# Designing a minibinder for Coq4

The starting design is a 72-residue helical minibinder with no reliably predicted position on its target, the coenzyme Q (ubiquinone) biosynthesis protein Coq4 from Limnothrix.

Target sequence: MQKLPSLQFSGQLFSAETLFQWVDRLSDRLGLSQPPVVTREQLQACPPQSLGREWIELVTRHGYPLLTSGPRRKQLHDAIHVLTGYGTDDWGELEVQVFLLGCKFRHLHLPIVAGLLRRLGRSGQLTGPWRDRVQAAYRRGQAAADTFDPDNWPAEYLLDMPVVTVRECLGIPAQ

Starting design: DEEDQKVFNEAFDIFFESKDFKEFKKKAKKIPIKNSKLKILFYLAFYLFFNNSPSDEELAEIAKKLEEEALK

A model of the two together, with the target as the first chain:
């Protein structure tokens, strides 16, 4: 019998891996899990500078697995890094999460943001005008919100298009 | 959820206008957050925006205080 993870104020609450496990479990219980949206083979076949090619190169460069389980938004997560240009380190992930909150608020983003802020603060990475970086990411998401739906955008139909063209079509402002 | 987006947009506006968490919390009281677990996470996230290096003990203390307030 599988139990829902409880909300805790320990290190488990602020672990991104624990939160992704909660998303997977909740998605399975609610029937929100989806078959793979894209395959490695599809992405590898895409032309240079396209959404699909940049996506597979990003996950390959960093040794990440291609996300093929859970809800659509999770499976498309690394493509958001390609579209926004935000890095894959903790700071870049914070920027992506805040961007997504500006596009379309989801409750599950808040624990992720809290965990990233704690890690960045403990590692001394919240320095300089870091509030301006957060604000810029949030307002960029707000600006995209009319045309970009992080849950439903048609990534699998845009794989062959240049990243710049996809970003413009989705209404995502340049960085 | 459009209502949740509006709530969160207002919260960020208040955050950028506020000098510290105390001022944020006072101004944000008017925002109706129905789910008490979400309310706790909401205030913890914004606490961390203002106080980026709390000890584990400090964070646990503020989380406990927020839980007590949410039960009222």
């Amino acid at each position: 019998m599988q139990k829902l993870p409880s909300l805790q104020f320990s290190g488990q609450l602020f672990s991104a891996e624990t939160l992704f496990q909660w998303v997977d479990r909740l998605s399975d219980r609610l029937g929100l899990s989806q078959p793979p949206v894209v395959t490695r083979e599809q992405l590898q076949a895409c032309p240079p500078q396209s959404l699909g090619r940049e996506w597979i190169e990003l996950v390959t460069r960093h040794g990440y697995p291609l996300l093929t389980s859970g809800p659509r938004r999770k499976q498309l997560h690394d493509a958001i890094h390609v579209l926004t240009g935000y890095g894959t380190d903790d700071w870049g992930e914070l920027e992506v999460q805040v961007f997504l909150l500006g596009c379309k608020f989801r409750h599950l983003h808040l624990p992720i943001v809290a965990g990233l802020l704690r890690r960045l603060g403990r590692s001394g990475q919240l320095t300089g005008p870091w509030r301006d970086r957060v604000q810029a990411a949030y307002r960029r998401g707000q600006a995209a919100a009319d045309t970009f739906d992080p849950d439903n955008w048609p990534a699998e139909y845009l794989l062959d298009m240049p990243v710049v063209t996809v970003r413009e079509c989705l209404g995502i402002p340049a960085q | 959820d459009e209502e949740d987006q509006k709530v969160f947009n207002e919260a960020f506006d208040i955050f950028f206008e506020s000098k510290d968490f105390k001022e944020f919390k006072k101004k944000a009281k008017k925002i109706p957050i129905k789910n008490s677990k979400l309310k706790i996470l909401f205030y913890l996230a914004f606490y961390l925006f203002f106080n980026n290096s709390p000890s584990d003990e400090e964070l646990a203390e503020i989380a406990k205080k927020l839980e007590e307030e949410a039960l009222k």

All structures and binding outcomes here are computed, and none has been measured. Each candidate is made from the running best and compared with it. Substitutions always belong to the binder, and target residues are identified as such.

## Candidate 1

What happens with N9S and F15Y in helix 1, plus S36P and I40V in helix 3?

Result: The candidate is a poorer predicted binder. Like the start, it has no dependable placement, so contacts cannot explain the difference.

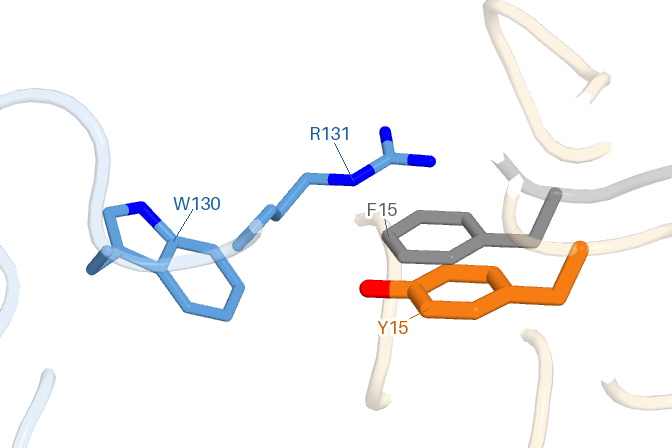
F15Y with target W130 and R131; close-ups show old side chains in gray, new ones in orange and target residues in blue. These views use one predicted model apiece and draw its polar contacts as dashes; the text follows the consensus of the predictions, so the two can differ.

## Candidate 2

How do D4S (helix 1), F50Q (helix 3), N52Q (a loop) and L59D (helix 4) fare?

Result: They make a poorer predicted binder. Its position stays uncertain, and the start remains the running best.

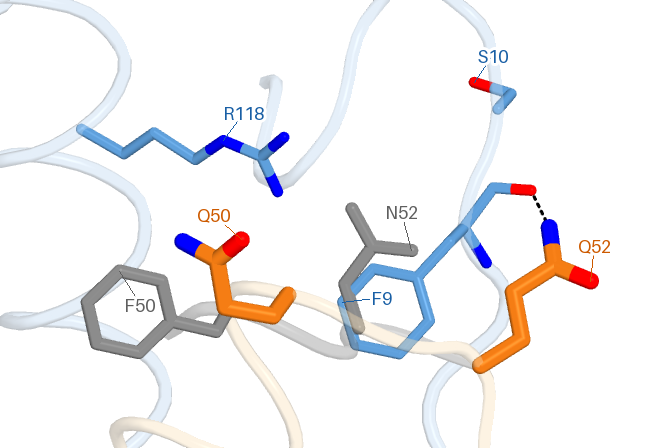
N52Q and F50Q with target F9, S10 and R118, the old binder laid onto the new pose.

## Candidate 3

What does N52P do in the loop after helix 3?

Result: This is a better predicted binder and becomes the running best. The binder now has a defined position, with P52 against target L117, L126 and W130. Proline's nonpolar ring probably suits this hydrophobic patch and may also stiffen the loop.

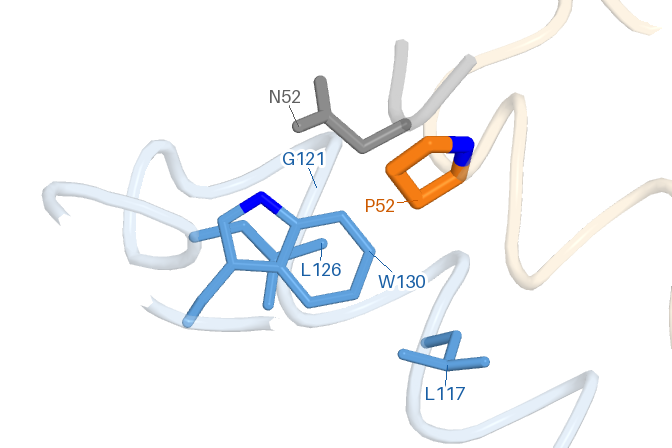
N52P with target L117, G121, L126 and W130.

## Candidate 4

What follows from D13W in helix 1 and S18A in the next loop?

Result: A poorer predicted binder emerges. D13 forms a salt bridge with target R139, and S18 grazes target R131; with both replaced, the placement becomes uncertain again. Losing the charge pair may contribute.

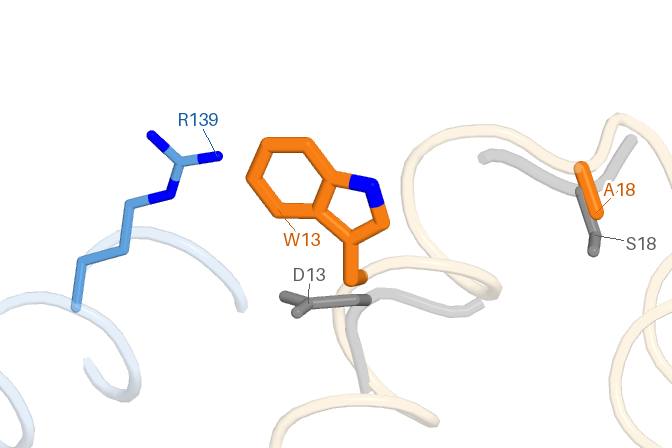
D13W and S18A with target R139.

## Candidate 5

How do F8M in helix 1 and E67V in helix 4 compare?

Result: The pair gives a better predicted binder and is kept. F8 lies against target L101, F105, L110 and Y138, whereas M8 packs against F105 and hydrogen-bonds through its backbone to Y138. Binder N9 gains hydrogen bonds to target Y138 and Q142, and binder F16 meets target R139.

Flexible methionine may let the helix settle, although E67V, which makes no lasting contact, could also contribute.

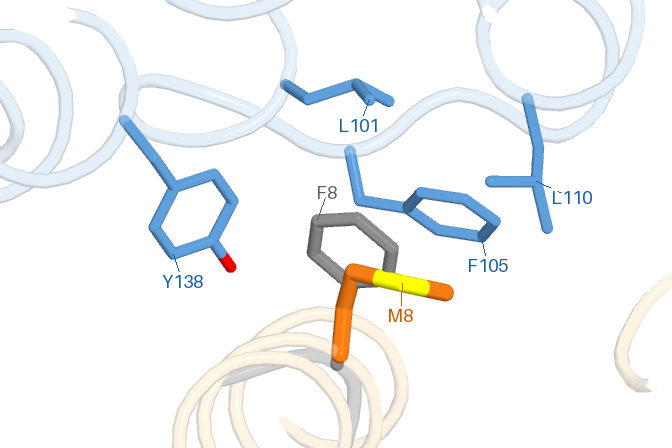
F8M with target L101, F105, L110 and Y138.

## Candidate 6

What is the effect of V7A in helix 1?

Result: The design is a better predicted binder and carries forward. Neither side chain consistently touches the target, and binder Q5 loses a hydrogen bond to the backbone of target G102. The contacts do not explain the gain, though alanine generally favors helices.

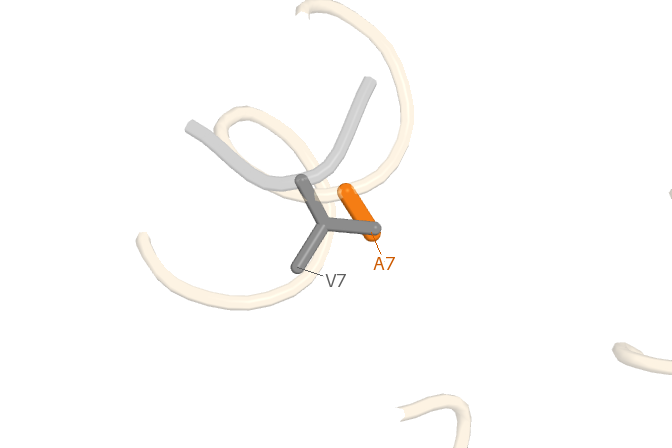
V7A, with no target residue close enough to draw.

## Candidate 7

What do A45T in helix 3 and P54A in the following loop bring?

Result: The candidate is a far better predicted binder, and both substitutions stay. A45 only brushes target L110 and L117, while T45 packs against target L110 and V113, perhaps filling spare room. Position 54 gives up a faint contact with target R118, and the backbones of binder F15 and S18 gain hydrogen bonds to target R131. Neither substitution can be credited alone.

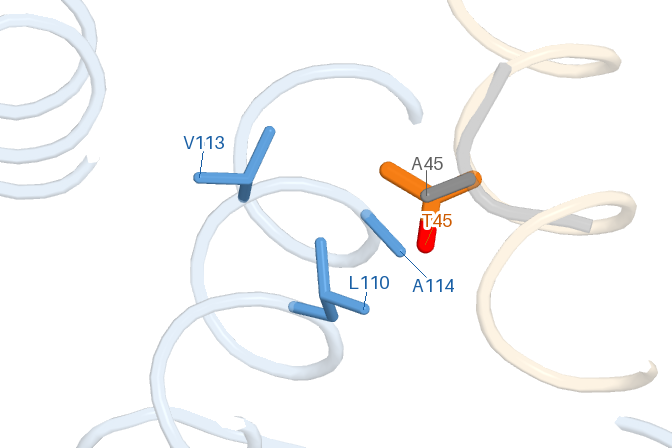
A45T with target L110, V113 and A114.

## Candidate 8

How does the design respond to N9D in helix 1 and L41M in helix 3?

Result: It is a comparable predicted binder, so the running best stands. D9 preserves asparagine's hydrogen bonds to target Y138 and Q142. M41 keeps leucine's packing against target L110 and P111 and also reaches target L7, without evident benefit.

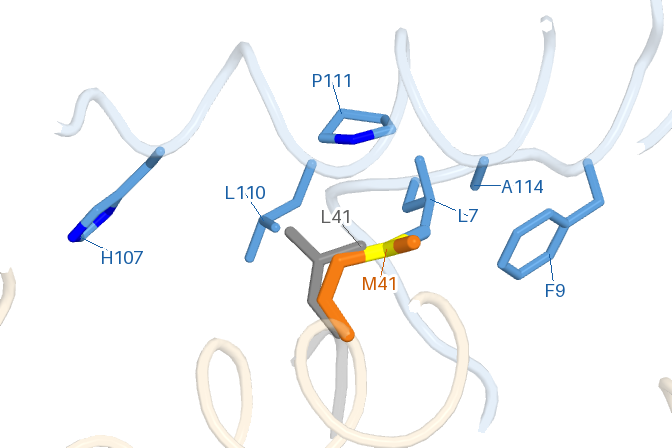
L41M with target L7, H107, L110 and P111.

## Candidate 9

What about Q5R, F12R and D13R in helix 1, with L38A in helix 3?

Result: This is a far poorer predicted binder, with no reliable placement. In the running best, Q5 hydrogen-bonds to the backbone of target L101 and F105, F12 packs against target L101 and Y138, D13 pairs with target R139, and L38 skims the surface. Placing positive charge on a hydrophobic patch and opposite an arginine plausibly hurts.

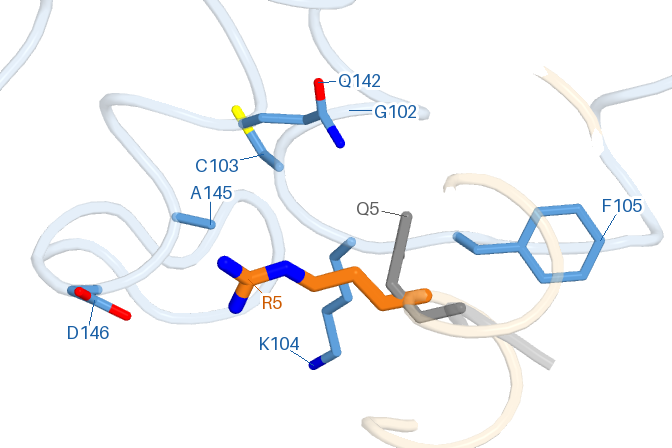
Q5R with target G102, K104, F105 and Q142.

## Candidate 10

What does F49M change in helix 3?

Result: It yields a poorer predicted binder. F49 spans target V113, L117 and V134, but M49 retains only L117. Binder T45 and L48 also lose packing, despite a new backbone hydrogen bond from binder A54 to target R122. The broad ring seems to fill this site better than a slender chain.

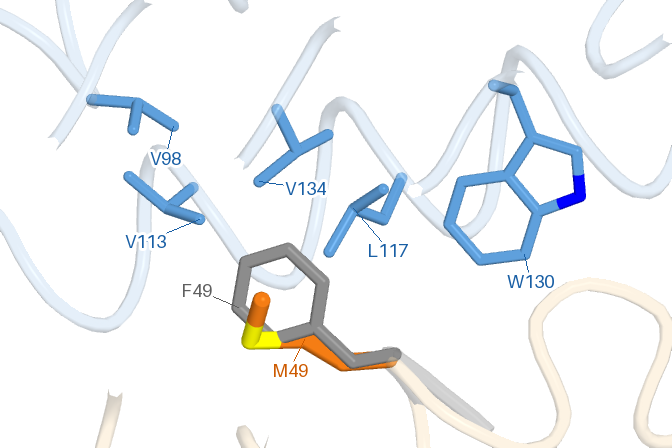
F49M with target V113, L117, W130 and V134.

## Candidate 11

How does F15Y in helix 1 fare alone?

Result: The design is an equally good predicted binder, or nearly so, and is not adopted. Tyrosine keeps the packing and backbone hydrogen bond with target R131 and adds a side-chain hydrogen bond. Binder D4 gains a hydrogen bond to target H107, while binder T45 loses target V113. These changes may offset one another.

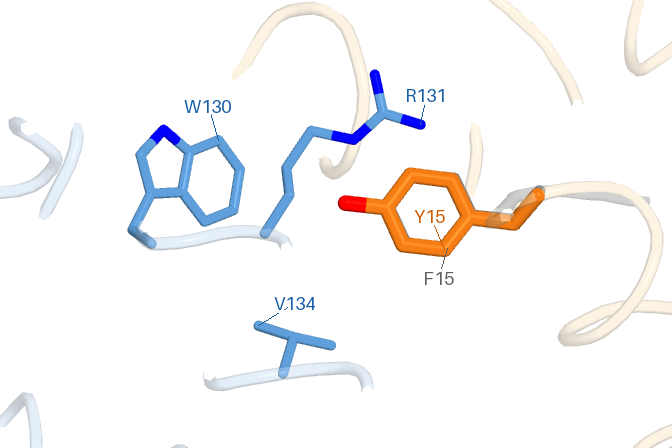
F15Y with target W130, R131 and V134.

## Candidate 12

What happens when helix 1 takes F12Y and F15L?

Result: Together they produce a far poorer predicted binder. Y12 keeps target Y138 but loses target L101, and L15 stops packing against target R131. Binder F16 loses target R139, although helix 3 gains some packing. A hydroxyl at position 12 may suit its nonpolar surroundings badly, but that substitution is not tested alone.

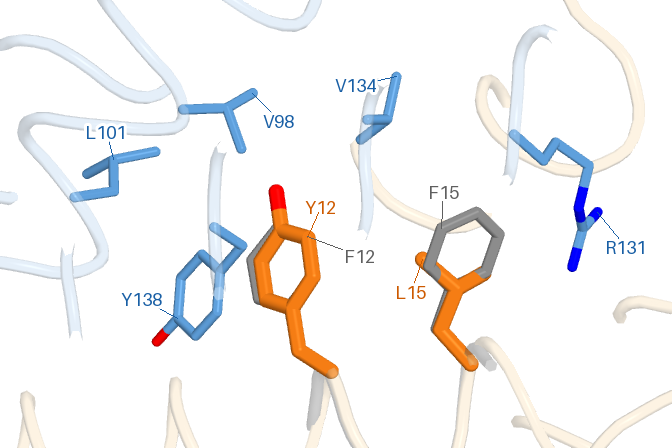
F12Y and F15L with target V98, L101, R131 and Y138.

## Candidate 13

What if F15Y in helix 1 accompanies S53Q in the loop after helix 3?

Result: The candidate is a similar predicted binder and is set aside. Y15 again adds a hydrogen bond to target R131, while binder F50 stops packing there. Q53 rests against target G121 in place of serine's hydrogen bond to its backbone, apparently an even trade.

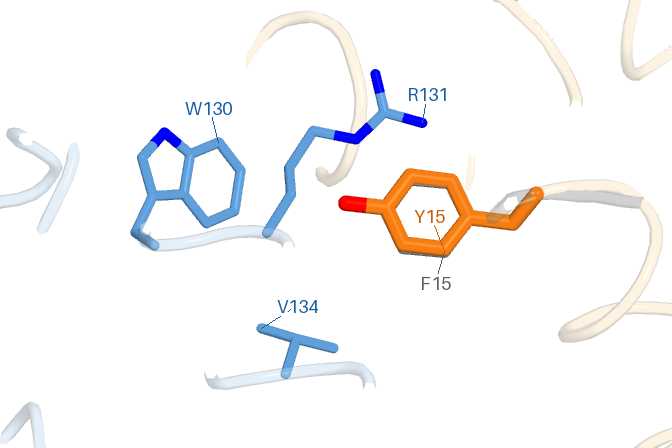
F15Y with target W130, R131 and V134.

## Candidate 14

How do M8Y and D13E affect helix 1?

Result: The outcome is a poorer predicted binder. E13 preserves the salt bridge to target R139. Y8 gains packing and a hydrogen bond with target H107 but no longer packs against target L110 or Y138. Binder D4, F12 and F16 also lose packing, suggesting that a bulky ring at position 8 may unsettle the helix.

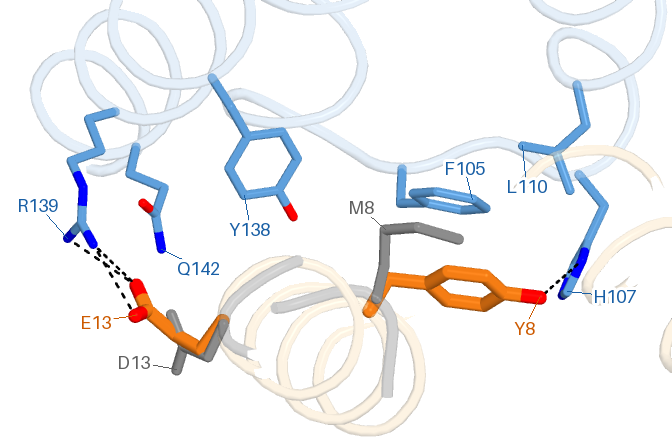
M8Y and D13E with target F105, H107, L110, Y138 and R139.

## Candidate 15

What comes of L44A in helix 3?

Result: This is a comparable predicted binder, and the running best is unchanged. L44 only grazes target F9, so losing that contact probably costs little.

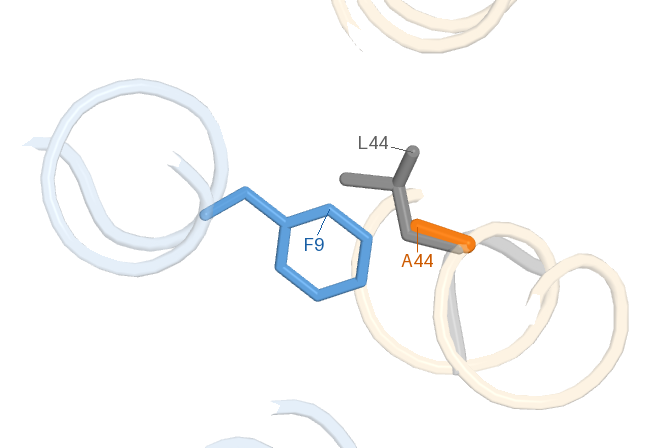
L44A with target F9.

## Candidate 16

How do D13W and F15Y (helix 1), S18Y (a loop) and F49S (helix 3) combine?

Result: They give a far poorer predicted binder. W13 trades the salt bridge for packing against target Y138, R139 and Q142, while Y15 and Y18 keep their bonds to target R131. Small, polar S49 hardly reaches the hydrophobic site that F49 fills, and binder Q5 loses its bonds to the target backbone. F49S is a plausible contributor, given the result with F49M.

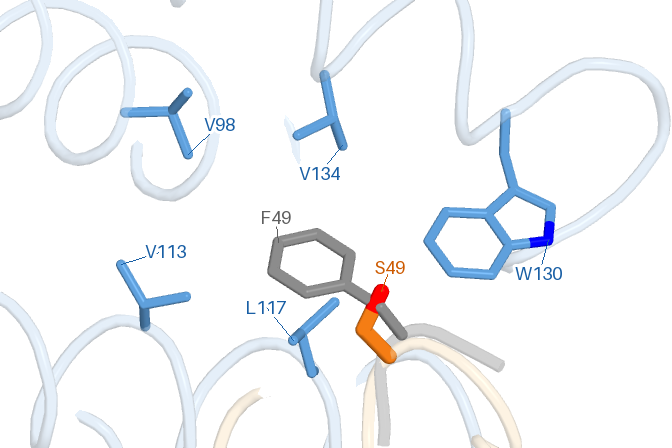
F49S with target V113, L117, W130 and V134.

## Candidate 17

What do F15M in helix 1 and L59V in helix 4 do?

Result: The pair makes a similar predicted binder and is not kept. M15 loses packing against target R131, and the shorter V59 only brushes target R118. A backbone hydrogen bond to R131 appears at binder F49 as one disappears at binder S18. Neither original side chain looks essential.

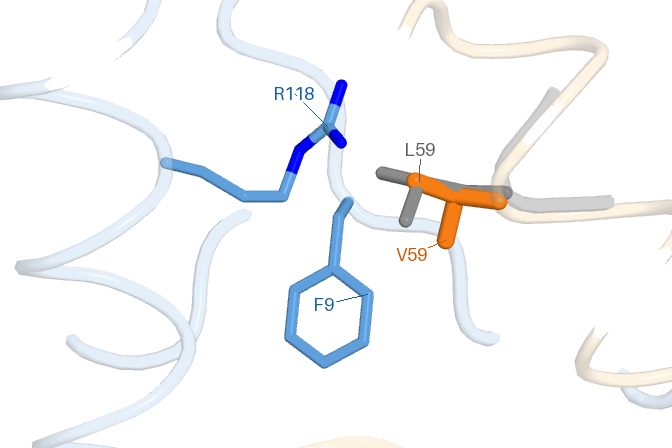
L59V with target F9 and R118.

## Candidate 18

What results from N9D and F15A in helix 1, with L41M and F42I in helix 3?

Result: The candidate is a better predicted binder and becomes the running best. D9 and M41 preserve their predecessors' contacts, I42 skims target L110 as F42 does, and A15 lets go of target R131. Binder F12, T45 and F49 gain packing against target V98, A114 and W130, respectively, though F49 loses target V113 and binder M8 and S18 lose backbone hydrogen bonds.

N9D and L41M together are neutral in candidate 8, so F15A, F42I or the combination may let the helices reseat.

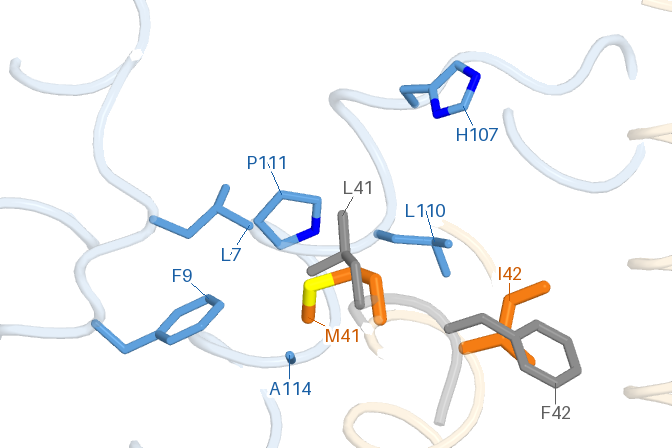
L41M and F42I with target H107, L110, P111 and A114.

## The final design

Candidate 18 is the best overall, a far better predicted binder than the start, with a confidently modelled interface. It carries V7A, F8M, N9D, F15A, L41M, F42I, A45T, N52P and P54A.

Final sequence: DEEDQKAMDEAFDIAFESKDFKEFKKKAKKIPIKNSKLKIMIYLTFYLFFNPSASDEELAEIAKKLVEEALK

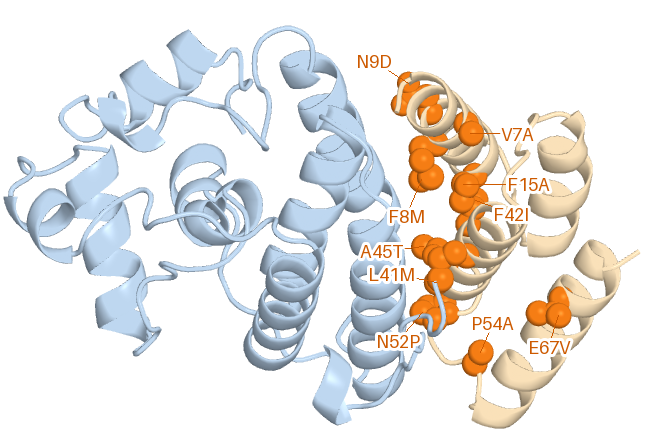
The final complex, with the target pale blue, the binder pale orange and side chains that differ from the start as orange spheres.

## What this target wants from a binder

The predictions favor a hydrophobic core on helices 1 and 3. Flexible M8 covers target F105 and L110, and aromatic F12 and F16 cover target V98, L101, V134, Q135 and Y138. Methionine or leucine at 41, compact T45 and aliphatic L48 follow the target helix from L110 to R118. Position 49 favors phenylalanine beside target W130 and V134, and position 52 favors proline against target L126 and W130.

Polar groups line the edges. Binder Q5 bonds to the target backbone, asparagine or aspartate at 9 bonds to target Y138 and Q142, and binder D56 pairs with target R118 and R122. Positions 15 and 44 tolerate alanine, and position 7 favors it over valine.

The predictions argue against replacing the ring at 49 with methionine or serine. Less certainly, because these changes come in groups, they disfavor aromatic bulk at 8, tyrosine at 12, replacing D13, and adding arginines along the binding face of helix 1.